# An antibody Fv against a Pseudoalteromonas ApeI dehydratase-like protein

A phenylalanine in a surface loop is the landmark of this site on the ApeI dehydratase-like domain-containing protein of Pseudoalteromonas luteoviolacea. The starting antibody Fv gathers its CDR-H2 side chains around the ring, while other loops reach a neighboring helix and strand. All structures here are computed, and every verdict on binding is a prediction drawn from a modeled interface, not a measurement.

Target sequence: MNKEIKIPESQVVTENQQEVVLQLSITADVMYFQGHFPNAPVLPGVVLLDWAVQFAQRYFPFFSAHVMEVQALKFQKVIHPNSQVILNLNKSGDNKVVFRYHSCEGLHGAGRLLF

Starting Fv: VH: QVQLTESGPGLVAPSQSLSITCTVSGFSLTDYGVHWVRQPPGKGLEWLVVIAGDDEIKYNSALKSRLSISKDNSKSQVFLKMNSLQTDDTAMYYCARYRGTVYWGQGTTLTVSS VL: DIELTQSPATLSVTPGDSVSLSCRASQSVGSQLHWYQQKSHESPRLLIKYASERVSGIPSRFSGSGSGTDFTLSINSVETEDFGMYFCQQTIGGIWTFGGGTKLEIK

The two are predicted to dock like this:
């Protein structure tokens, strides 16, 4: 059994039927920094994808349990420990979410999830 | 502050219909779904129905033929109707909001008795 | 339909004991499994959301674990206010199921 994936502390900035904007506090003690790259602590792109799926399911609870497809996935600027990052989740139709992670440093990651 | 409050008739005769209201405050019904759950005395919780912010509705399949749900967004009210009441419909009825976390009302008691 | 089976039906313990309550789903619910406490004549109180996230204000002696189909609520060093009913709940797709409950009672 893999260790439990811990999501970051979040604060809702905007919330309506189609959009959720979260401010994420990504602390140095996130286990993915310590477990994956101990000498160069950066947040892996696969973790950002996993968090986007979890937040989408929490804030769009009618979505299915499974992501059927991930489209247009990109990762750009790395996220370092003790960062404040904005996550936008934008619902399109009944089963699609576009996610974007960004900060004052620019775009960190983006993609589309089909449920 | 998010609040949900149930109100209903308290006592209803068998074969009649139930109408109960969930009045909400601190959020818009266009942005959040509302669920109904009941609990017979001394028994567990039974989910009944949900109406989403965009008006999508999902029912407990065993009760679907007797249930209807609607809402008035401008009044911040959700309405549950249940037809053909029987004595085993006696329960505490709760409404709840679920998105990211959950908020429960205090519940309203329905007694179905002649 | 997803069914949740809780065991045991009753736990009789002395304050200070540590206990584990089980919830098993008939099919995978991922991490969309939540734990409630309910005392007589009260609304359900959310303890743990998403299998393992303790809700703000819930004592650290409560913890949750599991994913998929097998879930556990643990209470380390039971206190007298912990006696009551405990329910699990799944929320996949906006359709809810509750377990039958576990009664935690004083020995």
């Amino acid at each position: 059994m893999n260790k439990e994936i811990k999501i970051p502390e979040s604060q809702v900035v905007t919330e309506n039927q189609q959009e959720v904007v979260l401010q994420l506090s990504i602390t140095a003690d996130v286990m993915y920094f310590q477990g994956h790259f101990p000498n160069a602590p950066v947040l892996p792109g696969v973790v950002l994808l996993d968090w986007a799926v979890q937040f989408a399911q929490r804030y769009f609870p009618f979505f299915s349990a499974h992501v059927m497809e991930v489209q247009a996935l990109k990762f750009q600027k790395v996220i370092h420990p003790n960062s404040q990052v904005i996550l936008n989740l934008n619902k399109s139709g009944d089963n699609k979410v576009v996610f974007r992670y960004h900060s004052c440093e620019g775009l960190h990651g983006a993609g589309r999830l089909l449920f | 502050q998010v609040q949900l409050t149930e109100s209903g008739p308290g006592l209803v005769a068998p074969s009649q219909s139930l109408s109960i209201t969930c009045t909400v405050s601190g959020f818009s019904l266009t942005d959040y779904g509302v669920h109904w759950v009941r609990q017979p005395p001394g028994k567990g919780l039974e989910w009944l129905v949900v109406i989403a912010g965009d008006d999508e509705i999902k029912y407990n399949s065993a009760l679907k033929s007797r249930l209807s749900i609607s809402k008035d967004n401008s009044k911040s009210q959700v309405f549950l109707k249940m037809n053909s009441l029987q004595t085993d419909d006696t329960a505490m009825y709760y409404c709840a909001r679920y998105r990211g976390t959950v908020y429960w009302g205090q519940g309203t008691t329905l007694t179905v008795s002649s | 339909d997803i069914e949740l089976t809780q065991s045991p039906a009753t736990l009789s313990v002395t304050p200070g004991d540590s206990v584990s309550l089980s919830c098993r789903a008939s099919q995978s619910v991922g991490s969309q499994l939540h734990w409630y406490q309910q005392k007589s004549h009260e609304s359900p109180r959310l303890l743990i959301k998403y299998a393992s996230e303790r809700v703000s204000g819930i004592p650290s002696r409560f913890s949750g674990s599991g994913s998929g189909t097998d879930f556990t609520l643990s209470i380390n060093s039971v206190e007298t206010e912990d006696f009551g009913m405990y329910f699990c709940q799944q929320t996949i797709g906006g359709i809810w199921t509750f377990g039958g409950g576990t009664k935690l009672e004083i020995k």

Binder residues carry the prefix HC (heavy chain) or LC (light chain), with sequential numbering along each chain; unprefixed residues belong to the target. Each design is built from, and compared with, the best one so far, called the parent.

## The edges of the F62 patch

The first design combines HC A52S/E56K with LC S31Y. HC A52 and HC E56 both lie against F62, the landmark ring, while LC S31 has no steady partner. After these substitutions, the binder is predicted to gain affinity, and it becomes the parent. HC S52 stays on F62, HC K56 forms a salt bridge with D94, and LC Y31 rests against Q54. Placing a positive charge near an aspartate plausibly helps, although the gain belongs to the set as a whole.

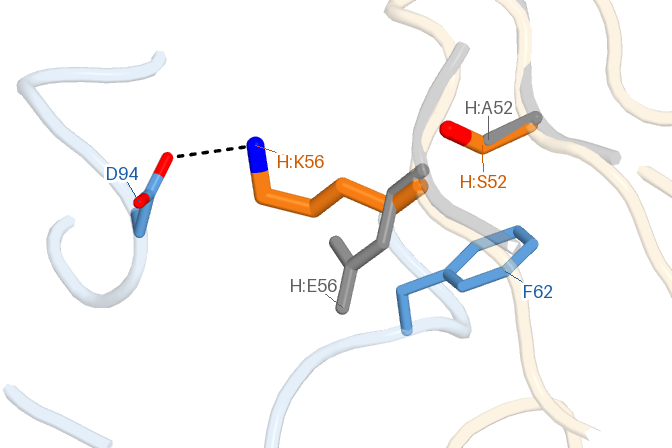
HC E56K and HC A52S near F62 and D94, with old side chains in gray, new ones in orange and target residues in blue. In every panel, a dashed line is a polar contact in that particular model; the text follows the consensus of the predictions, so the two can differ.

## CDR-H3 and its surroundings

HC R99 forms a salt bridge with E15, packs against E15 and Y59, and hydrogen-bonds to the backbone of N16 and Y59. HC D31 touches N16 and bonds to the Q17 backbone, and LC I92 meets A65. The HC D31R/R99Y, LC I92L variant suffers a large loss of predicted affinity. It has no reliable modeled position on the target, so its contacts cannot be read. Tyrosine lacks arginine's charge, which makes HC R99Y a reasonable suspect.

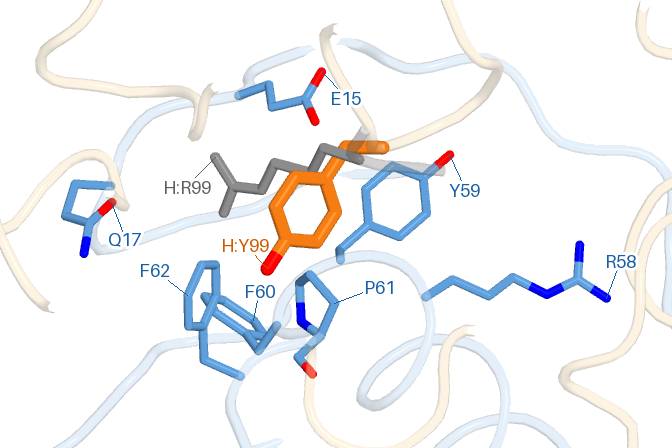
HC R99Y near E15, Y59 and P61, with the variant laid onto the parent's pose.

The next design, HC G53I/R99I with LC Y31T, replaces the same arginine, a glycine that grazes Q17, and the tyrosine on Q54. What these substitutions do is sharply reduce predicted binding. Again the placement is uncertain. Isoleucine can supply neither a salt bridge nor side-chain hydrogen bonds, so the arginine's removal is a likely, though not isolated, cause.

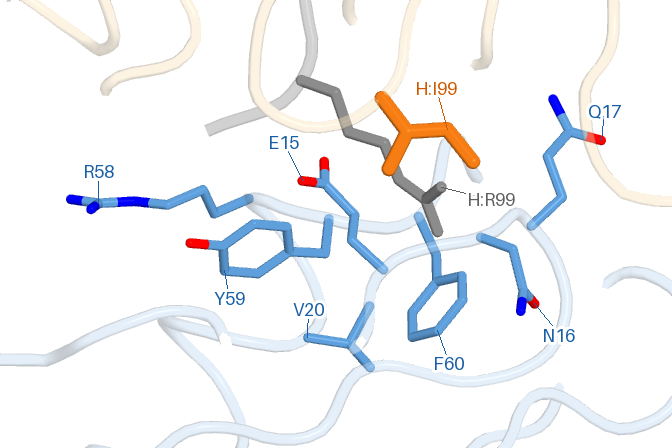
HC R99I among E15, N16, R58 and Y59.

HC Y98 lies against P61, LC Y31 covers Q54, and LC T91 only brushes P61. Assessed for binding, the HC Y98R, LC Y31P/T91Q variant is expected to hold the target less strongly than the parent. HC R98 finds no steady partner, while LC P31 and LC Q91 barely reach Q54 and P61, respectively. HC K56 also loses its packing on D94, and HC G100 its backbone hydrogen bond with R58. Removing two aromatic surfaces probably loosens the fit.

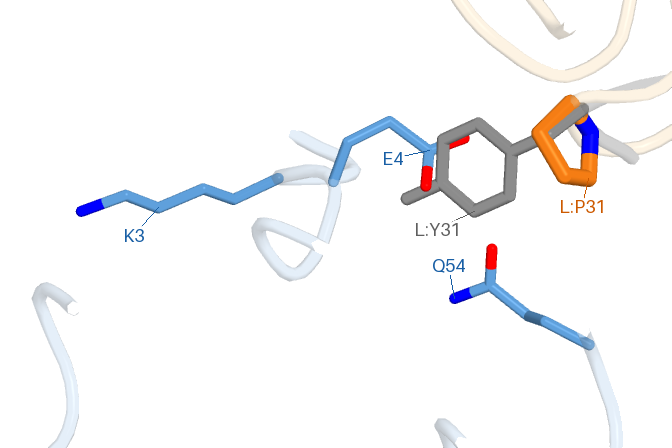
LC Y31P near K3, E4 and Q54.

## The P61–A65 loop and the E15 region

HC D31N with LC G93S alters the aspartate that contacts N16 and Q17, and a glycine that skims P61, F62 and F63. After this pair, the binder shows a gain in computed affinity and is carried forward. HC N31 keeps the aspartate's contacts, and LC S93 adds a hydrogen bond to the F63 backbone. Either that bond or the removal of a negative charge in the region of E15 could account for the gain.

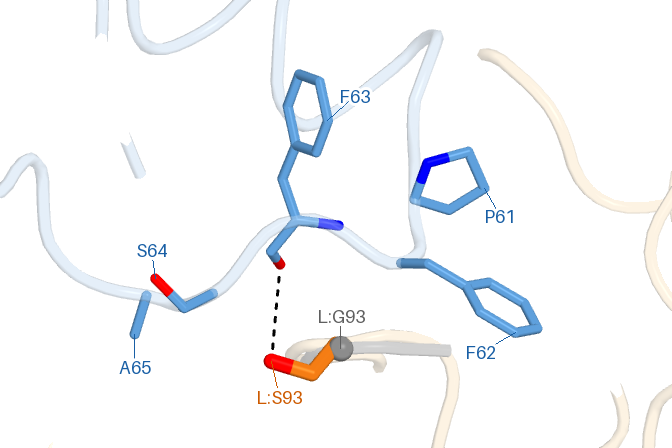
LC G93S beside the loop from P61 to A65.

HC R99K with LC T91F changes the arginine on E15, N16 and Y59, along with the threonine at the edge of P61. This variant loses a great deal of predicted affinity. HC K99 retains the salt bridge and packing but not the backbone hydrogen bonds, and HC N31 loses its bond to Q17. LC F91 still hardly touches P61. Charge alone seems insufficient: arginine's broad guanidinium group can bridge partners that lysine's amine cannot. The added bulk of LC F91 may also contribute.

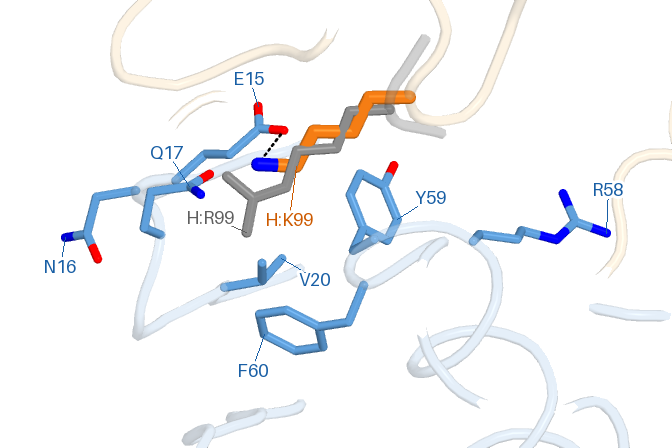
HC R99K facing E15, N16, Q17 and Y59.

HC Y98E, made alone, replaces the ring lying on P61. Its effect is to reduce predicted binding. The glutamate makes only glancing contact with P61 and F62. Proline packs well against aromatic faces, and neither glutamate nor the earlier arginine appears to provide an equivalent surface.

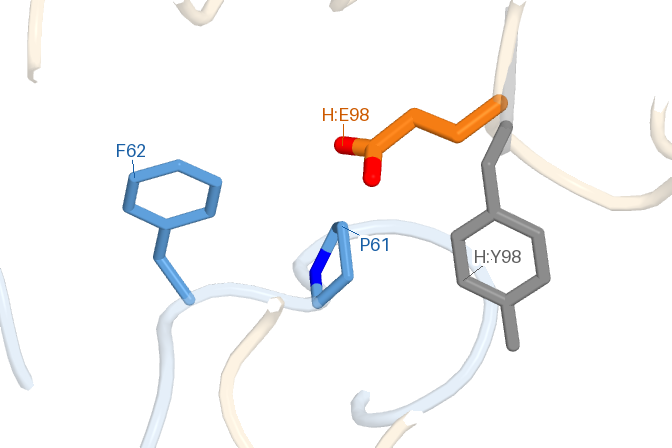
HC Y98E next to P61 and F62.

In the parent, HC N31 contacts N16 and Q17, HC K56 touches F62 and pairs with D94, and LC S93 bonds to F63. The HC N31D/K56Q, LC S93G variant is predicted to bind far less strongly, and no dependable complex emerges. Two substitutions are reversions, so this is simply the first design with HC K56Q, which points to the lost D94 salt bridge. Yet the starting Fv docks with glutamate there, so that bridge cannot explain the whole collapse.

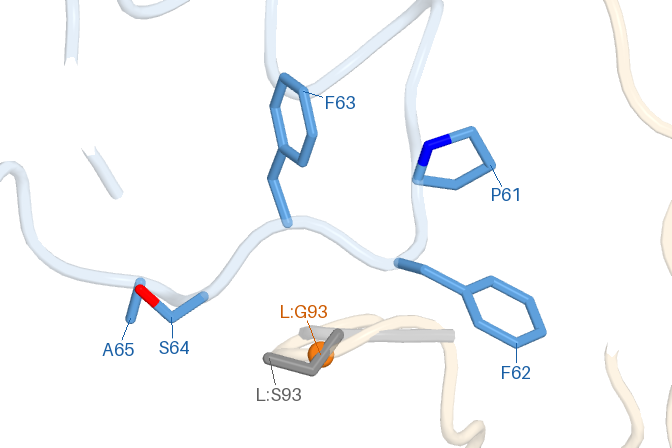
LC S93G near P61, F62 and F63, with the variant superposed on the parent's pose.

## Around P61 and F62

HC G33Y puts a side chain on a CDR-H1 position that has no steady target contact. After this substitution, the binder is expected to gain affinity, and it becomes the parent. HC Y33 packs against both P61 and F62, and the HC T30 backbone gains a hydrogen bond to Q17. HC D54 gives up its packing on Q17 and a salt bridge it had made with K91. The ring probably fills vacant space beside nonpolar residues, outweighing those losses.

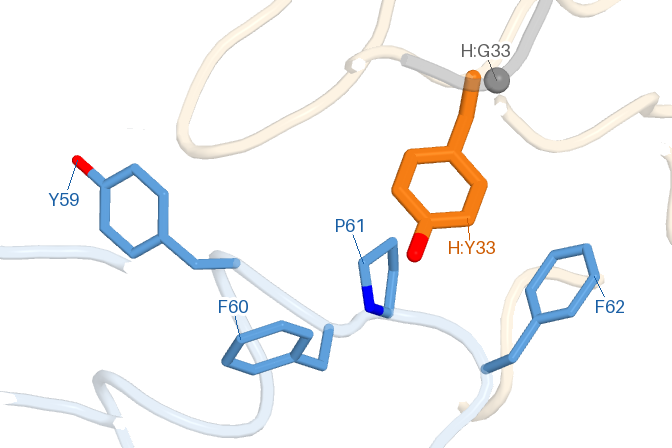
HC G33Y beside Y59, F60, P61 and F62.

LC Y31M/S93V replaces the tyrosine on Q54 and the serine bonded to F63. The variant roughly keeps its predicted affinity, and the parent is retained. LC M31 scarcely reaches Q54, while LC V93 trades the hydrogen bond for packing against S64. The new packing may offset the losses; evidently neither original contact is indispensable.

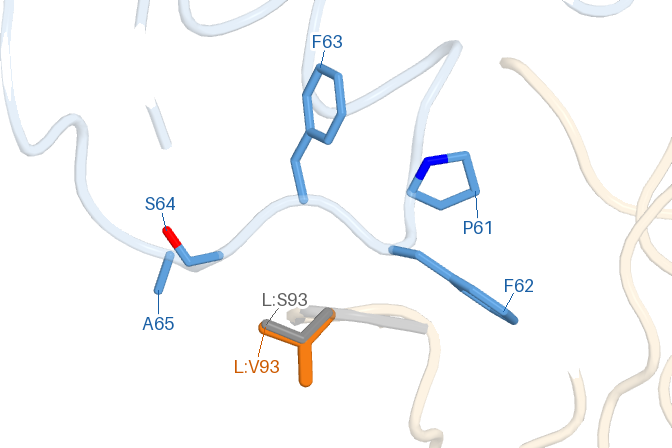
LC S93V alongside F62, F63, S64 and A65.

HC Y33P with LC Y31L/S93P changes the ring on P61 and F62, the ring on Q54, and the serine at F63. Together they reduce modeled binding. LC L31 still meets Q54, but HC P33 reaches only F62, and LC P93 merely skims the loop. HC K56 leaves F62, and a hydrogen bond to Q17 passes from HC T30 to HC D54, which packs there again. Thinner coverage of P61 and F62 is a plausible cause, as is backbone restriction by the prolines.

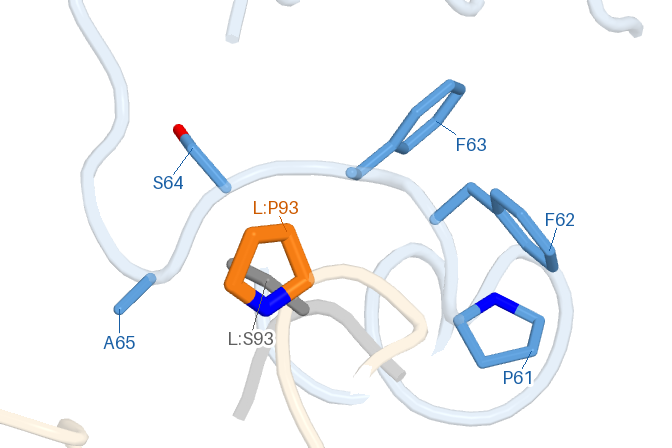
LC S93P against the loop spanning P61 to A65.

## The flanks at Q17 and the helix

HC G53L enlarges the glycine that grazes Q17. The variant is predicted to bind about as strongly as the parent and is not adopted. HC L53 packs against Q17 and hydrogen-bonds to it through the backbone, but HC N31 loses its own bond to Q17, so the changes may cancel. This tolerance of bulk also shifts suspicion from the earlier HC G53I toward HC R99I.

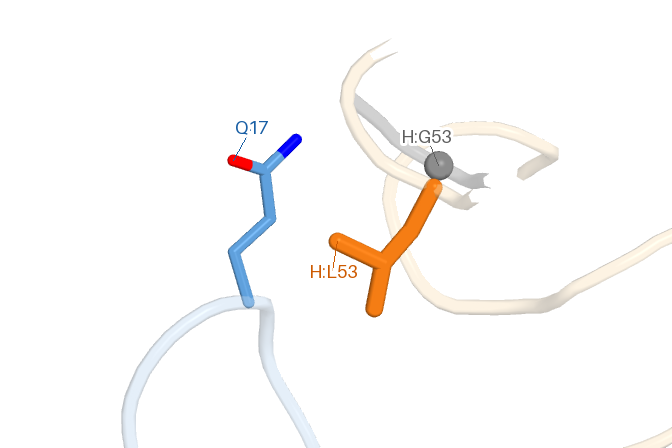
HC G53L next to Q17.

HC N31Y/G100W replaces the asparagine on N16 and Q17, and the glycine whose backbone bonds to that of R58. After these substitutions, the binder shows a steep loss in computed affinity. HC Y31 touches N16 without bonding to Q17, and HC W100 packs on R58 and Y59 without the backbone bond. HC R99 no longer packs on E15, nor LC Y31 on Q54. The large rings probably push closely fitted loops out of position.

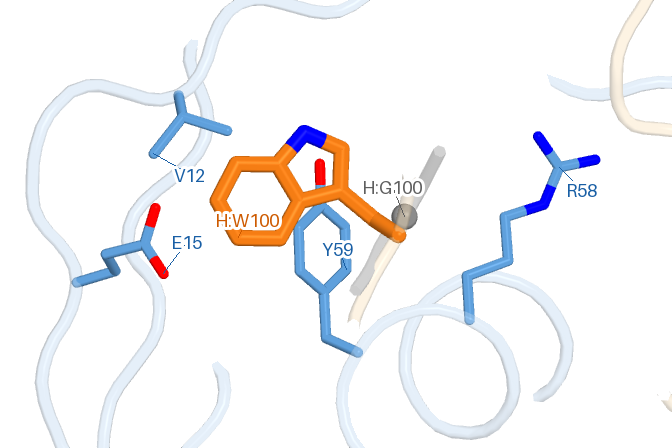
HC G100W near V12, E15, R58 and Y59.

LC Q32R changes a glutamine in faint contact with Q57. The variant loses much of its predicted affinity. Nevertheless, LC R32 forms a salt bridge with E4 and a hydrogen bond with Q57, LC Y31 gains contact with E4, and HC D54 pairs with K91. These contacts do not explain the outcome.

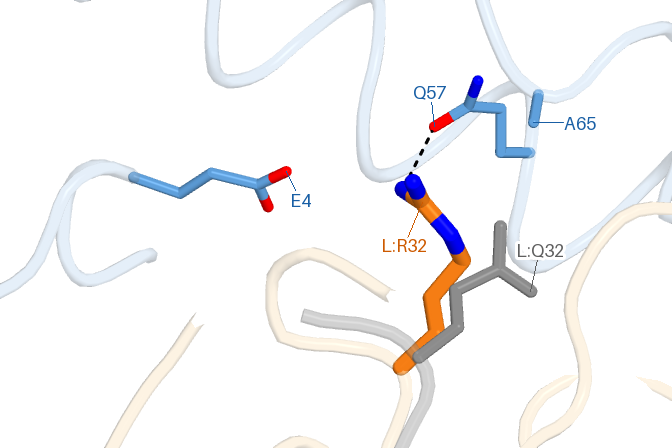
LC Q32R among E4, Q57 and A65.

HC D54E lengthens an aspartate that barely reaches Q17 and K91. The substitution leaves predicted binding about as it was, and the parent stands. HC E54 packs on Q17, hydrogen-bonds to Q18 and forms a salt bridge with K91. Such polar contacts may only repay the cost of displacing water and ordering a longer side chain.

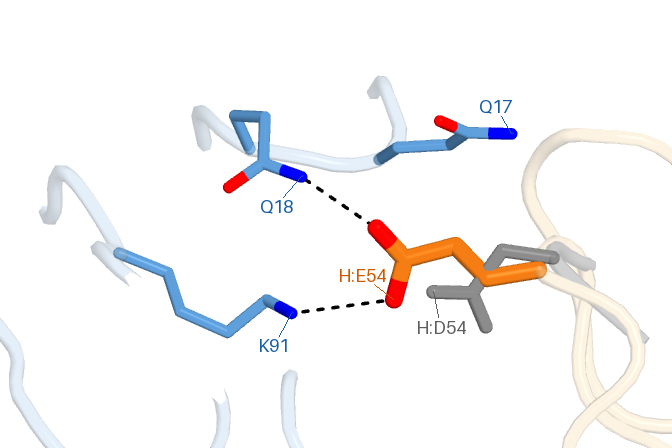
HC D54E near Q17, Q18 and K91.

## What the site favors

The best design overall carries HC D31N/G33Y/A52S/E56K and LC S31Y/G93S. Its interface is confidently modeled, and it is predicted to bind far better than the starting Fv.

Final Fv: VH: QVQLTESGPGLVAPSQSLSITCTVSGFSLTNYYVHWVRQPPGKGLEWLVVISGDDKIKYNSALKSRLSISKDNSKSQVFLKMNSLQTDDTAMYYCARYRGTVYWGQGTTLTVSS VL: DIELTQSPATLSVTPGDSVSLSCRASQSVGYQLHWYQQKSHESPRLLIKYASERVSGIPSRFSGSGSGTDFTLSINSVETEDFGMYFCQQTISGIWTFGGGTKLEIK

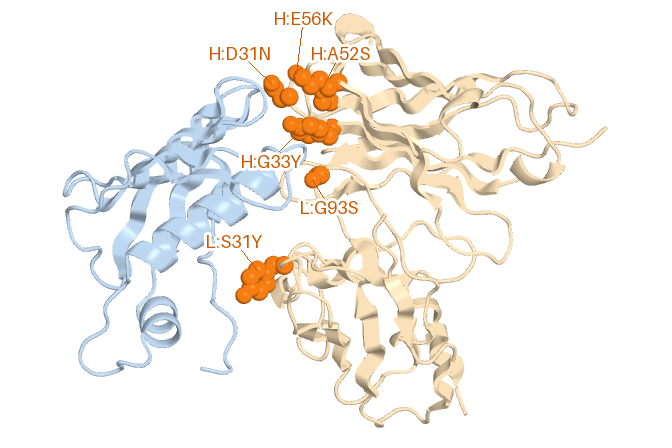
The final complex, with the target in pale blue, the binder in pale orange and side chains that differ from the start as orange spheres.

The predictions favor aromatic cover for P61 and F62. Tyrosines at HC 33 and HC 98 have the clearest support, each from a single substitution, while HC V50, HC S52, HC K56 and HC K58 complete the surround of F62. They also favor arginine at HC 99, engaging E15 and the nearby backbone, and lysine at HC 56, facing D94. Glycine at HC 100 suits the close backbone approach to R58, whose side chain meets LC Y50 and LC E53, and asparagine at HC 31 suits N16 and Q17. LC 31, LC 93, HC 53 and HC 54 appear more tolerant.

The modeled outcomes argue against replacing HC R99, putting a charge at HC 98, introducing large rings at HC 31 and HC 100 together, or placing arginine at LC 32. Extra salt bridges at the margins do not by themselves promise stronger predicted binding.